Target, a nucleotidyltransferase from Flavobacteriales: MELDIRYKQRFANYTKALEQLKKALYYFEENAKNEKNDFLEIIGISVIKSFEFSFELAWNLMKDYATYQGITNVAGSRDAIREAFAMGLINEKNQMIWREMIISRNQSSHTYNQSTATDILKKIKEDYLFAFQDFEEKMKPLSQ

Starting antibody Fv (chains H: and L:, each numbered sequentially; residues without a prefix are the target's): VH: EVQLQQSGAELVKPGASVKLSCTASGFIFTKFTMHWVKQRPEQGLEWIGRIHLRSGEIKYDPKFQGKATITADTSSNSAYLQLSSLTSEDTAVYYCSRSTEYDIIDYWGQGTLVTVSA VL: DIQMTQSPSSLSASLGGKVTITCKASQDVVSRLAWYQHKPGKGPRLLIHYADVLRPGIPSRFSGSGSGRDYSFSISNLEPEDIATYYCLQTFYGVTFGGGTKLEIK

Predicted starting complex, target first:
């Protein structure tokens, strides 16, 4: 019965997507240590696709939880992030990082080049992963 | 080379406190999470808690709330475990370990034996 | 709170043989599962993480598999150095070790 609630089902999918992102990042960094790795670009694409999935699931989870709490008019990712901050699901430091994810998500789906991919990969490793993990920890007790 | 060097064995009396240390080298200490793990004789490994060095956040297993205090000193690359109100149940080997940003506990110290004896 | 049920608690096997150890989680741990080797006087040694990813430098005769709540760990071509206690560890819902498996070689 708990998994029949929309945001709890969304949370289950979010955790699976985040684990795929972590695994992809692990392989990306292990292969980057080998400076001549023909697979590094392919693994990098996998990391970016996993980021896209994780981000889409995350903001829809924020929206689904807001709806469960009676909050309406959450139209997109920017609204969902604002409401998640207001509900204490993300902290002030991570709010700016979540907004940067919107930019990276748009760049990854509309224009692809190696420079853009390299910048997004760096942000995923340095900032986005931690924001995803923090949000996962906030949602765990709410989704049990 | 990643190394976690733990302090030496301790023989302590019931009711006292003890503070164990774990000194890190070969990596950027503040980028990792440090864990403490207990192993009693003939029993398995029990997680005590962790300190996330980037944020300073500390989390304990409920069984060790009030028993264990985890601290760290980034200037000496050291993590500490303080155990209070010692009883015979606290006789164990205590391990420190680190976890990566991918939540992989990949390196462990050699362990510190704490013996609580009257 | 997550329970990790590791089986068997002990086993004895012949050199060159194969053994399999299992861990069952009380909830889905999303492959956030690792396997450790522990010998007396030393800290535990990471063998496998993410259920099936072999750590660099670990011999390929060690392997892991599983997903969800059910995980397995195997050692093939057993060698004397494999005498140890083996533990699974989940890190999705906090941190919980399995009960351990003592491996002896007869």
């Amino acid at each position: 019965m708990e998994l029949d609630i929309r945001y709890k089902q969304r949370f289950a999918n979010y955790t699976k997507a985040l684990e795929q992102l972590k695994k992809a990042l692990y392989y990306f960094e292990e292969n980057a240590k080998n400076e001549k790795n023909d697979f590094l670009e392919i693994i990098g694409i996998s990391v970016i696709k996993s980021f896209e999935f994780s981000f889409e699931l995350a903001w829809n989870l924020m929206k689904d939880y807001a709806t469960y709490q009676g909050i309406t008019n959450v139209a997109g990712s920017r609204d969902a992030i604002r409401e998640a901050f207001a509900m204490g699901l993300i902290n002030e430091k991570n709010q700016m990082i979540w907004r940067e994810m919107i930019i990276s998500r748009n760049q990854s789906s509309h224009t692809y080049n190696q420079s853009t991919a390299t910048d997004i990969l760096k942000k995923i490793k340095e900032d986005y992963l931690f924001a995803f993990q923090d949000f996962e920890e906030k949602m765990k007790p709410l989704s049990q | 080379e990643v190394q976690l060097q733990q302090s030496g064995a301790e023989l302590v009396k019931p009711g006292a406190s003890v503070k164990l240390s774990c000194t890190a080298s070969g990596f950027i200490f503040t980028k990792f999470t440090m864990h403490w793990v207990k192993q009693r004789p003939e029993q398995g490994l029990e997680w005590i808690g962790r300190i996330h060095l980037r944020s300073g956040e500390i989390k304990y297993d409920p069984k060790f709330q009030g028993k264990a205090t985890i601290t760290a000193d980034t200037s000496s690359n050291s993590a500490y475990l303080q155990l209070s109100s010692l009883t015979s149940e606290d006789t164990a080997v205590y391990y420190c370990s680190r976890s990566t940003e991918y939540d992989i506990i990949d390196y462990w110290g050699q362990g510190t034996l704490v013996t609580v004896s009257a | 709170d997550i329970q990790m049920t590791q089986s068997p608690s002990s086993l004895s096997a012949s050199l060159g043989g194969k053994v399999t150890i299992t861990c069952k989680a009380s909830q889905d741990v999303v492959s956030r599962l690792a396997w450790y080797q522990h010998k007396p006087g030393k800290g535990p040694r990471l063998l496998i993480h993410y259920a099936d990813v072999l750590r660099p430098g670990i011999p390929s005769r060690f392997s892991g598999s599983g997903s969800g709540r059910d995980y397995s760990f195997s050692i093939s071509n057993l060698e004397p150095e494999d005498i140890a206690t083996y533990y699974c560890l989940q890190t999705f819902y906090g941190v919980t070790f399995g009960g351990g498996t003592k491996l002896e070689i007869k």

All structures are computed, and each effect described rests on a prediction of interface quality rather than a measurement.

## Design 1

As a variant of the starting Fv, H:S55N with H:E101Q is a stronger predicted binder. In CDR-H3, H:Glu101 forms a salt bridge with Lys125 but sits near the like-charged Glu29. Neutral H:Gln101 gives up the bridge, packs against Leu129, and keeps the Phe130 contact and the backbone hydrogen bond to Gln133. Relief of repulsion may explain the gain, though H:S55N, which makes no steady contact, could contribute. Both mutations carry into the parent, the best design so far.

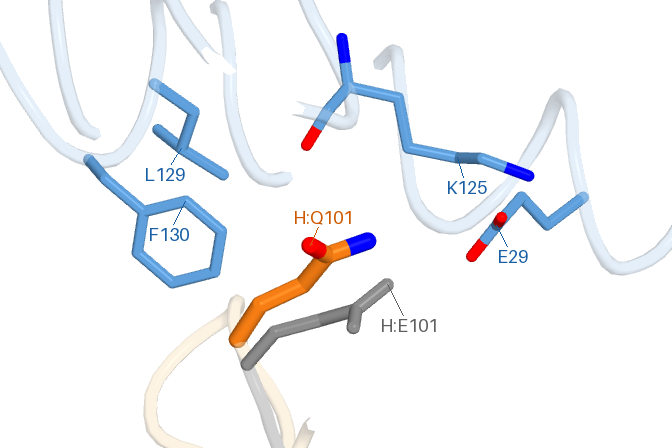
H:E101Q with target residues Glu29, Lys125, Leu129 and Phe130, showing the old side chain in gray, the new one in orange and the target's residues in blue. Dashes in these pictures mark polar contacts in a single prediction; the discussion ignores those that don't recur across predictions.

## Design 2

H:Y102L likely makes the Fv a tighter binder than the parent. H:Tyr102 lies against Lys22, Leu25, Tyr26, Glu29 and Leu129, and hydrogen-bonds to Glu29. Leucine keeps only the Lys22, Leu25 and Tyr26 contacts, while H:Gln101 shifts from Leu129 to Lys125, L:Val30 picks up Thr15 and L:Phe92 reaches Phe11. A compact hydrophobic side chain may let the other loops settle better. The mutation is kept.

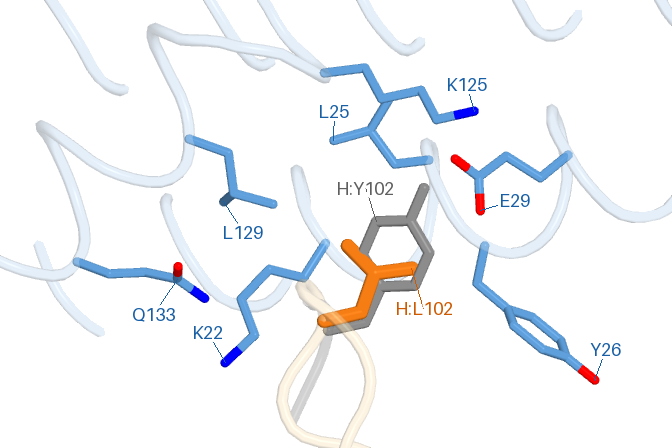
H:Y102L among Lys22, Leu25, Tyr26, Glu29 and Leu129.

## Design 3

For L:S31F, L:D52N and L:F92L, the predicted outcome is a large loss of affinity. L:Asn52 loses the aspartate's salt bridge with Lys23. L:Leu92 retains neither the phenylalanine's packing against Phe11, Thr15 and Lys140 nor its backbone hydrogen bond to Lys140. L:Ser31 only grazes Glu19, and phenylalanine there finds no steady partner. The pose shifts and L:Arg32 loses its bridge to Glu136, so the damage cannot be traced to one mutation. The parent stays.

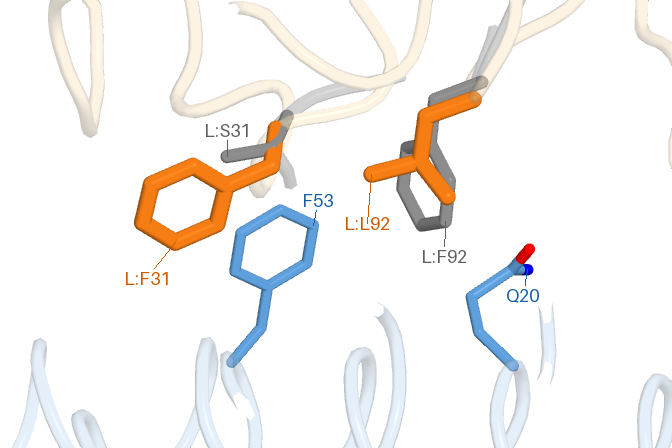
L:F92L and L:S31F with Gln20 and Phe53, the parent superimposed on the variant's pose.

## Design 4

Owing to H:L102D and L:F92Q, the complex is expected to weaken sharply, and the pair is dropped. The variant has no reliable pose, so its contacts are unknown. Both mutations put polar groups where hydrophobic side chains pack, against Leu25 and Tyr26 in one case and Phe11 in the other. Burying them would plausibly be costly.

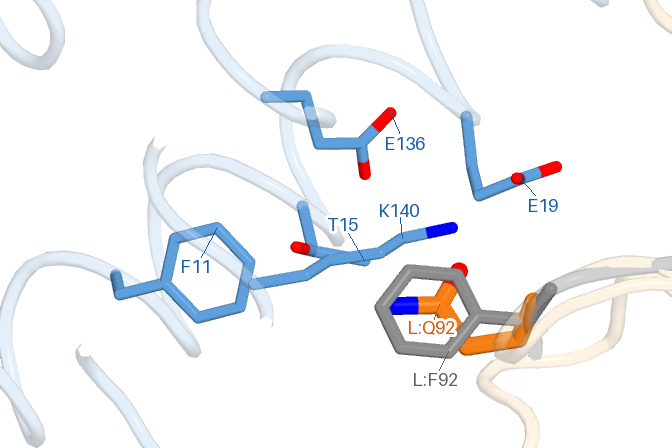
L:F92Q with Phe11, Thr15, Glu19, Glu136 and Lys140.

## Design 5

With H:I104P and L:R55H introduced, predicted affinity rises. H:Ile104 packs against Tyr26 and L:Arg55 brushes it, whereas neither replacement holds a steady contact. CDR-H3 rearranges: H:Asp103 trades its Lys22 salt bridge for packing on Tyr26, and H:Gln101 and H:Leu102 reach Leu129 while leaving Lys125 and Tyr26, respectively. Proline may steady the loop, but the contacts offer no clear explanation. Both mutations join the parent.

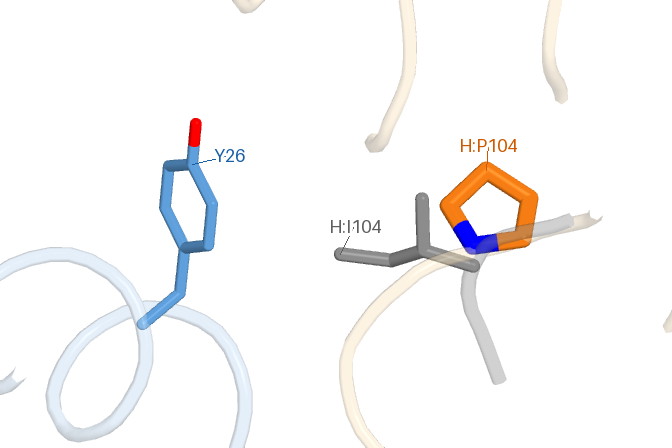
H:I104P and the target's Tyr26.

## Design 6

In the L:V30S variant, the modelled bond with the target is weaker than in the parent. L:Val30, in CDR-L1, rests against Thr15 and Lys16, while serine only skims these residues and Glu19. This lone mutation suggests that the site needs valine's nonpolar bulk against the threonine methyl and the lysine's carbon chain. Valine stays.

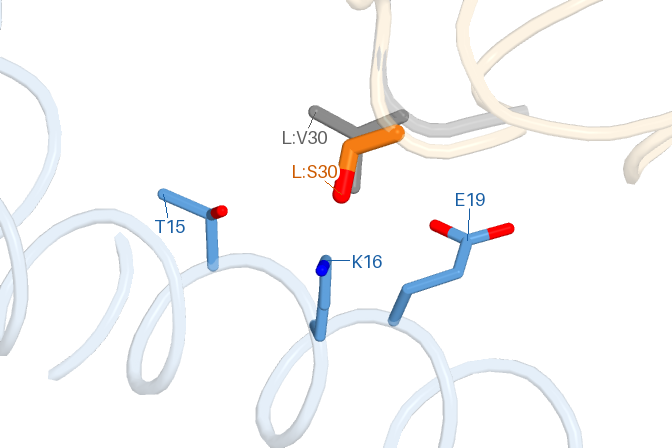
L:V30S beside Thr15, Lys16 and Glu19.

## Design 7

As a variant of the parent, H:N55R with H:D103P is a weaker predicted binder. H:Asn55 hardly reaches Lys93. Arginine brings a like charge close to it and forms a salt bridge with Asp134, but H:Arg54 loses its own bridge to that residue, so the pairing merely changes hands. H:Pro103 gives up the aspartate's packing on Tyr26. A new bridge between H:Glu57 and Lys93 evidently does not compensate, and neither mutation is kept.

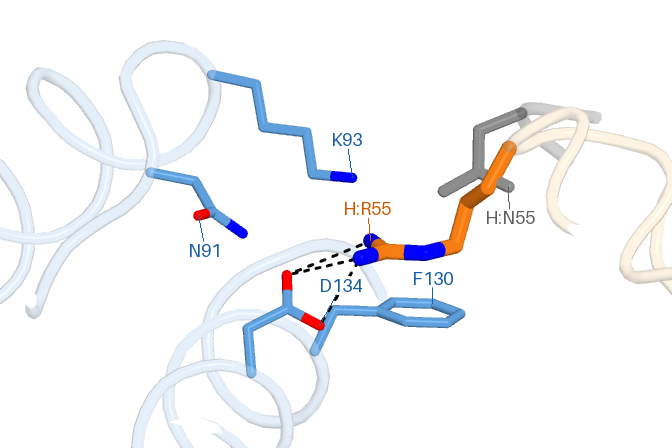
H:N55R with Asn91, Lys93, Phe130 and Asp134.

## Design 8

L:V30L and L:Y50K likely make the Fv a much looser binder. In CDR-L2, L:Tyr50 spreads its ring over Glu19, Lys22, Lys23 and Tyr26. Lysine instead pairs with Glu30, near the like-charged Lys33, in a different pose that also moves L:Leu30 to Lys23, away from valine's place at Thr15 and Lys16. One salt bridge seems a poor substitute for the ring's broad packing, though either mutation could drive the move. The parent is unchanged.

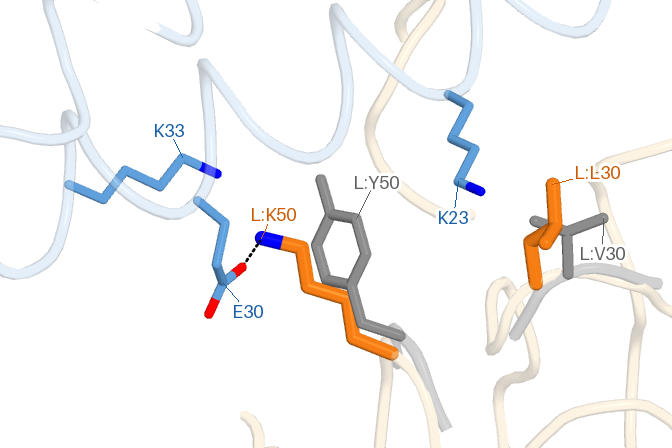
L:Y50K and L:V30L with Lys23, Glu30 and Lys33, the parent superimposed on the variant's pose.

## Design 9

For H:D103V, L:T91N and L:Y93D, the prediction is a steep loss of affinity. In the parent, H:Asp103 packs against Tyr26, and neither L:Thr91 nor L:Tyr93 steadily touches the target. The variant cannot be placed with confidence, so contacts do not explain the result. The two CDR-L3 mutations flank L:Phe92 and might disturb its loop. All three are discarded.

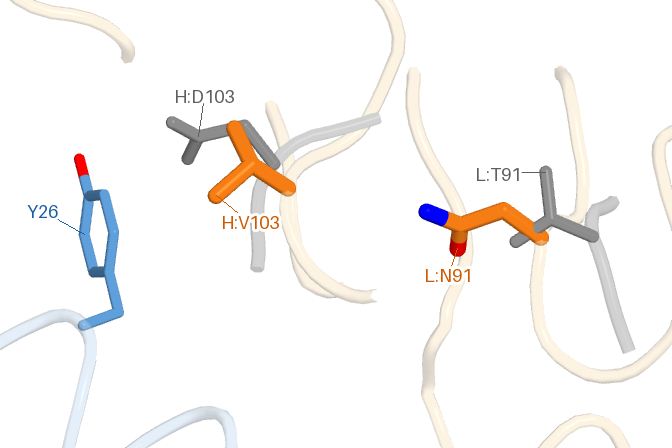
H:D103V and L:T91N with Tyr26, the variant superimposed on the parent's pose.

## Design 10

Owing to L:S31L and L:F92I, the modelled complex weakens greatly. L:Ile92 keeps the Thr15 contact and the backbone hydrogen bond to Lys140, but lacks the ring's packing against Phe11 and Lys140. L:Leu31 makes no steady contact, where serine grazes Glu19. L:Val30 gains Glu19, but L:Tyr50 loses it, H:Asp103 leaves Tyr26, and L:Arg32 loses its hydrogen bond to the Thr15 backbone. Hydrophobicity alone may not suffice at L:92, although L:S31L could share the blame. The parent stands.

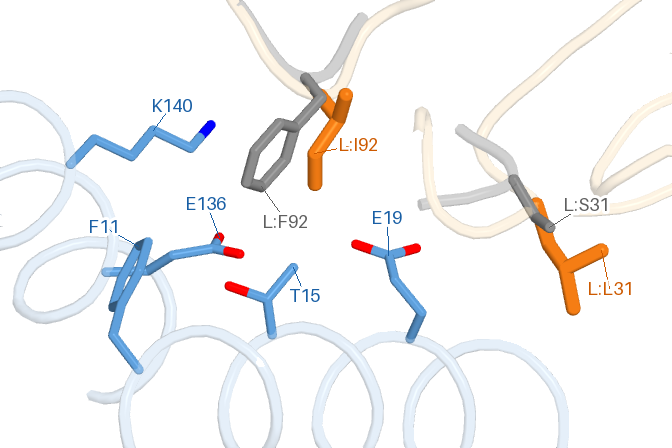
L:F92I and L:S31L with Phe11, Thr15, Glu19, Glu136 and Lys140.

## Design 11

With H:E57D, H:T100S and L:Y50F introduced, computed affinity rises. L:Phe50 covers Glu19, Lys22, Lys23 and Tyr26 just as tyrosine does, so the hydroxyl appears dispensable. The two heavy-chain positions have no steady target contact before or after. L:Tyr93 now packs against Lys140, while H:Leu102 lets go of Leu129. These small changes do not reveal which mutation helps, and all three carry forward.

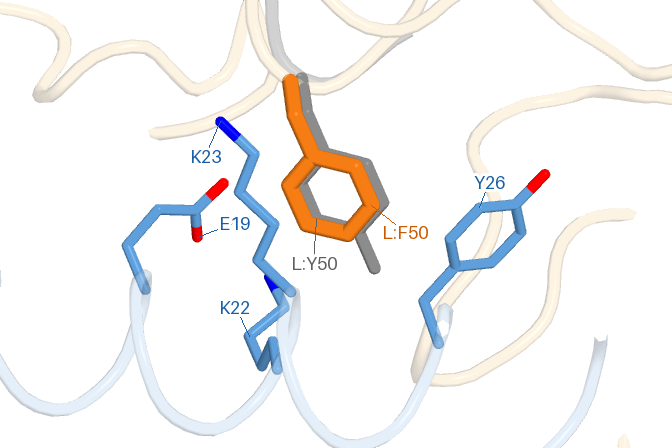
L:Y50F with Glu19, Lys22, Lys23 and Tyr26.

## Design 12

In the variant with H:L102T, L:F92L and L:Y93I, the predicted bond with the target is weaker than in the parent. H:Thr102 keeps leucine's contacts with Lys22 and Leu25 and adds Tyr26. L:Leu92 holds Thr15 and the backbone hydrogen bond but no longer packs against Phe11 or Lys140, and L:Ile93 only brushes the Lys140 that tyrosine rests on. H:Arg54 also swaps Asp134 for Asp127 and the Glu126 backbone. Losing both CDR-L3 rings is a plausible cause, though it is not isolated. None of the mutations is kept.

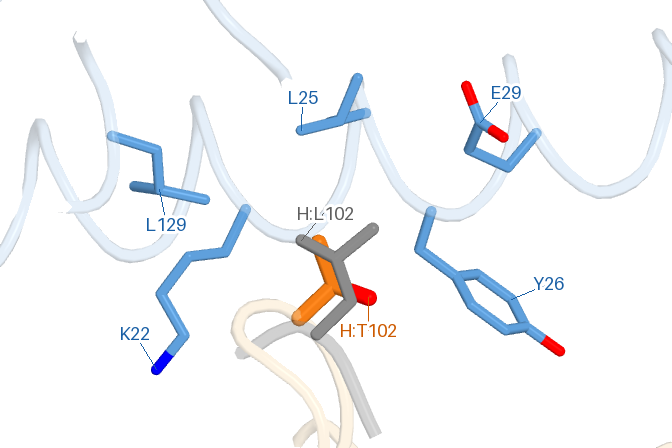
H:L102T among Lys22, Leu25, Tyr26, Glu29 and Leu129.

## Design 13

As a variant of the parent, L:F50K with L:D52Q is a far weaker predicted binder. As in Design 8, the pose changes and L:Lys50 abandons the ring's site to pair with Glu30, close to Lys33. L:Gln52 loses the aspartate's salt bridge with Lys23. Both mutations make CDR-L2 more positive, which probably suits the surface around Lys22 and Lys23 poorly. The parent stays.

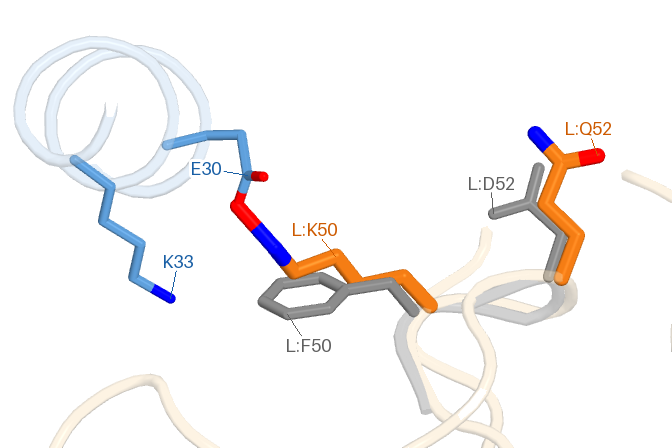
L:F50K and L:D52Q with Glu30 and Lys33, the parent superimposed on the variant's pose.

## Design 14

H:R54G and L:V53G likely make the Fv a looser binder. H:Arg54 packs against Phe130 and pairs with Asp134, and glycine does neither. L:Val53 contacts Lys23 and Tyr27, whereas glycine scarcely reaches Tyr27, and the framework residue L:His49 loses its hydrogen bond to Tyr26. New contacts from H:Gln101 to Gln133 and H:Leu102 to Leu129 apparently cannot offset the missing side chains. Both mutations are dropped.

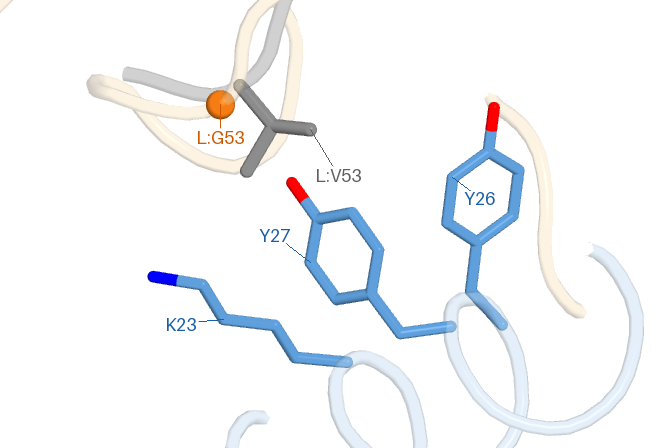
L:V53G beside Lys23, Tyr26 and Tyr27.

## Design 15

For H:L102F and L:F50R, the predicted outcome is a large loss of affinity. H:Phe102 lies against Glu29 and Ala32 instead of leucine's Lys22 and Leu25. L:Arg50 leaves the ring's site and, like lysine, pairs with Glu30 near Lys33. L:Phe92 loses Phe11, and the hydrogen bonds from L:Arg32 to Thr15 and L:His49 to Tyr26 disappear. The recurring move toward Glu30 points to the positive charge at L:50, though H:L102F may add to the loss. The parent is retained.

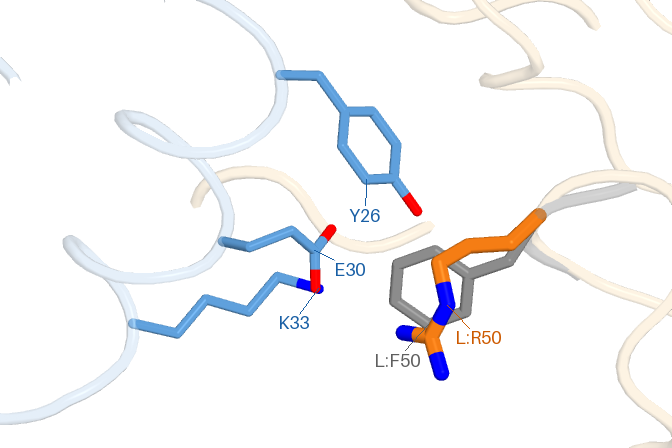
L:F50R with Tyr26, Glu30 and Lys33, the parent superimposed on the variant's pose.

## What the predictions favor

Design 11 is the best overall, with a confidently modelled interface and much stronger predicted binding than the starting Fv. It carries H:S55N, H:E57D, H:T100S, H:E101Q, H:Y102L, H:I104P, L:Y50F and L:R55H.

Final sequence: VH: EVQLQQSGAELVKPGASVKLSCTASGFIFTKFTMHWVKQRPEQGLEWIGRIHLRNGDIKYDPKFQGKATITADTSSNSAYLQLSSLTSEDTAVYYCSRSSQLDPIDYWGQGTLVTVSA VL: DIQMTQSPSSLSASLGGKVTITCKASQDVVSRLAWYQHKPGKGPRLLIHFADVLHPGIPSRFSGSGSGRDYSFSISNLEPEDIATYYCLQTFYGVTFGGGTKLEIK

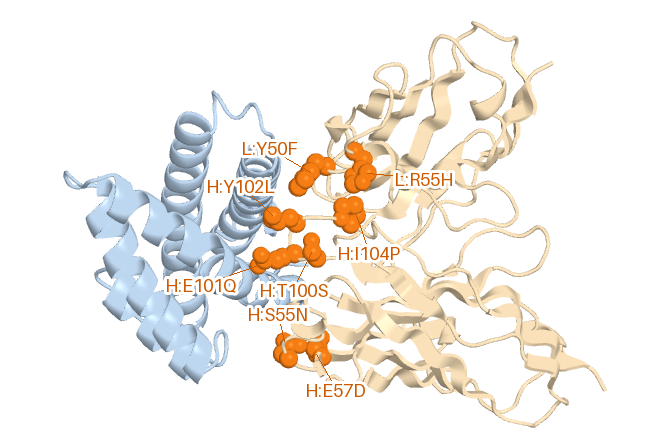
The final complex, with the target in pale blue, the binder in pale orange and side chains that differ from the start as orange spheres.

On this largely helical surface, the predictions favor aromatic rings at L:50, across Glu19, Lys22, Lys23 and Tyr26, and at L:92, against Phe11, Thr15 and Lys140. They favor compact hydrophobic side chains at H:102, where leucine meets Lys22 and Leu25, and at L:30, where valine meets Thr15 and Lys16. These last two preferences are the only ones tested by single mutations. A neutral glutamine at H:101 appears to suit Leu129 and Phe130, and valine at L:53 suits Lys23 and Tyr27.

The best model supports this packing with polar pairs: H:Arg54 with Asp134, L:Arg32 with Glu19 and Glu136, L:Asp52 with Lys23, and L:His49 with Tyr26. The predictions argue against positive charge at L:50, neutralizing L:Asp52, replacing L:Phe92 with aliphatic or polar residues, and trimming packed side chains to serine or glycine. A new salt bridge is a poor bargain here when it displaces an existing one or comes at the expense of broad packing.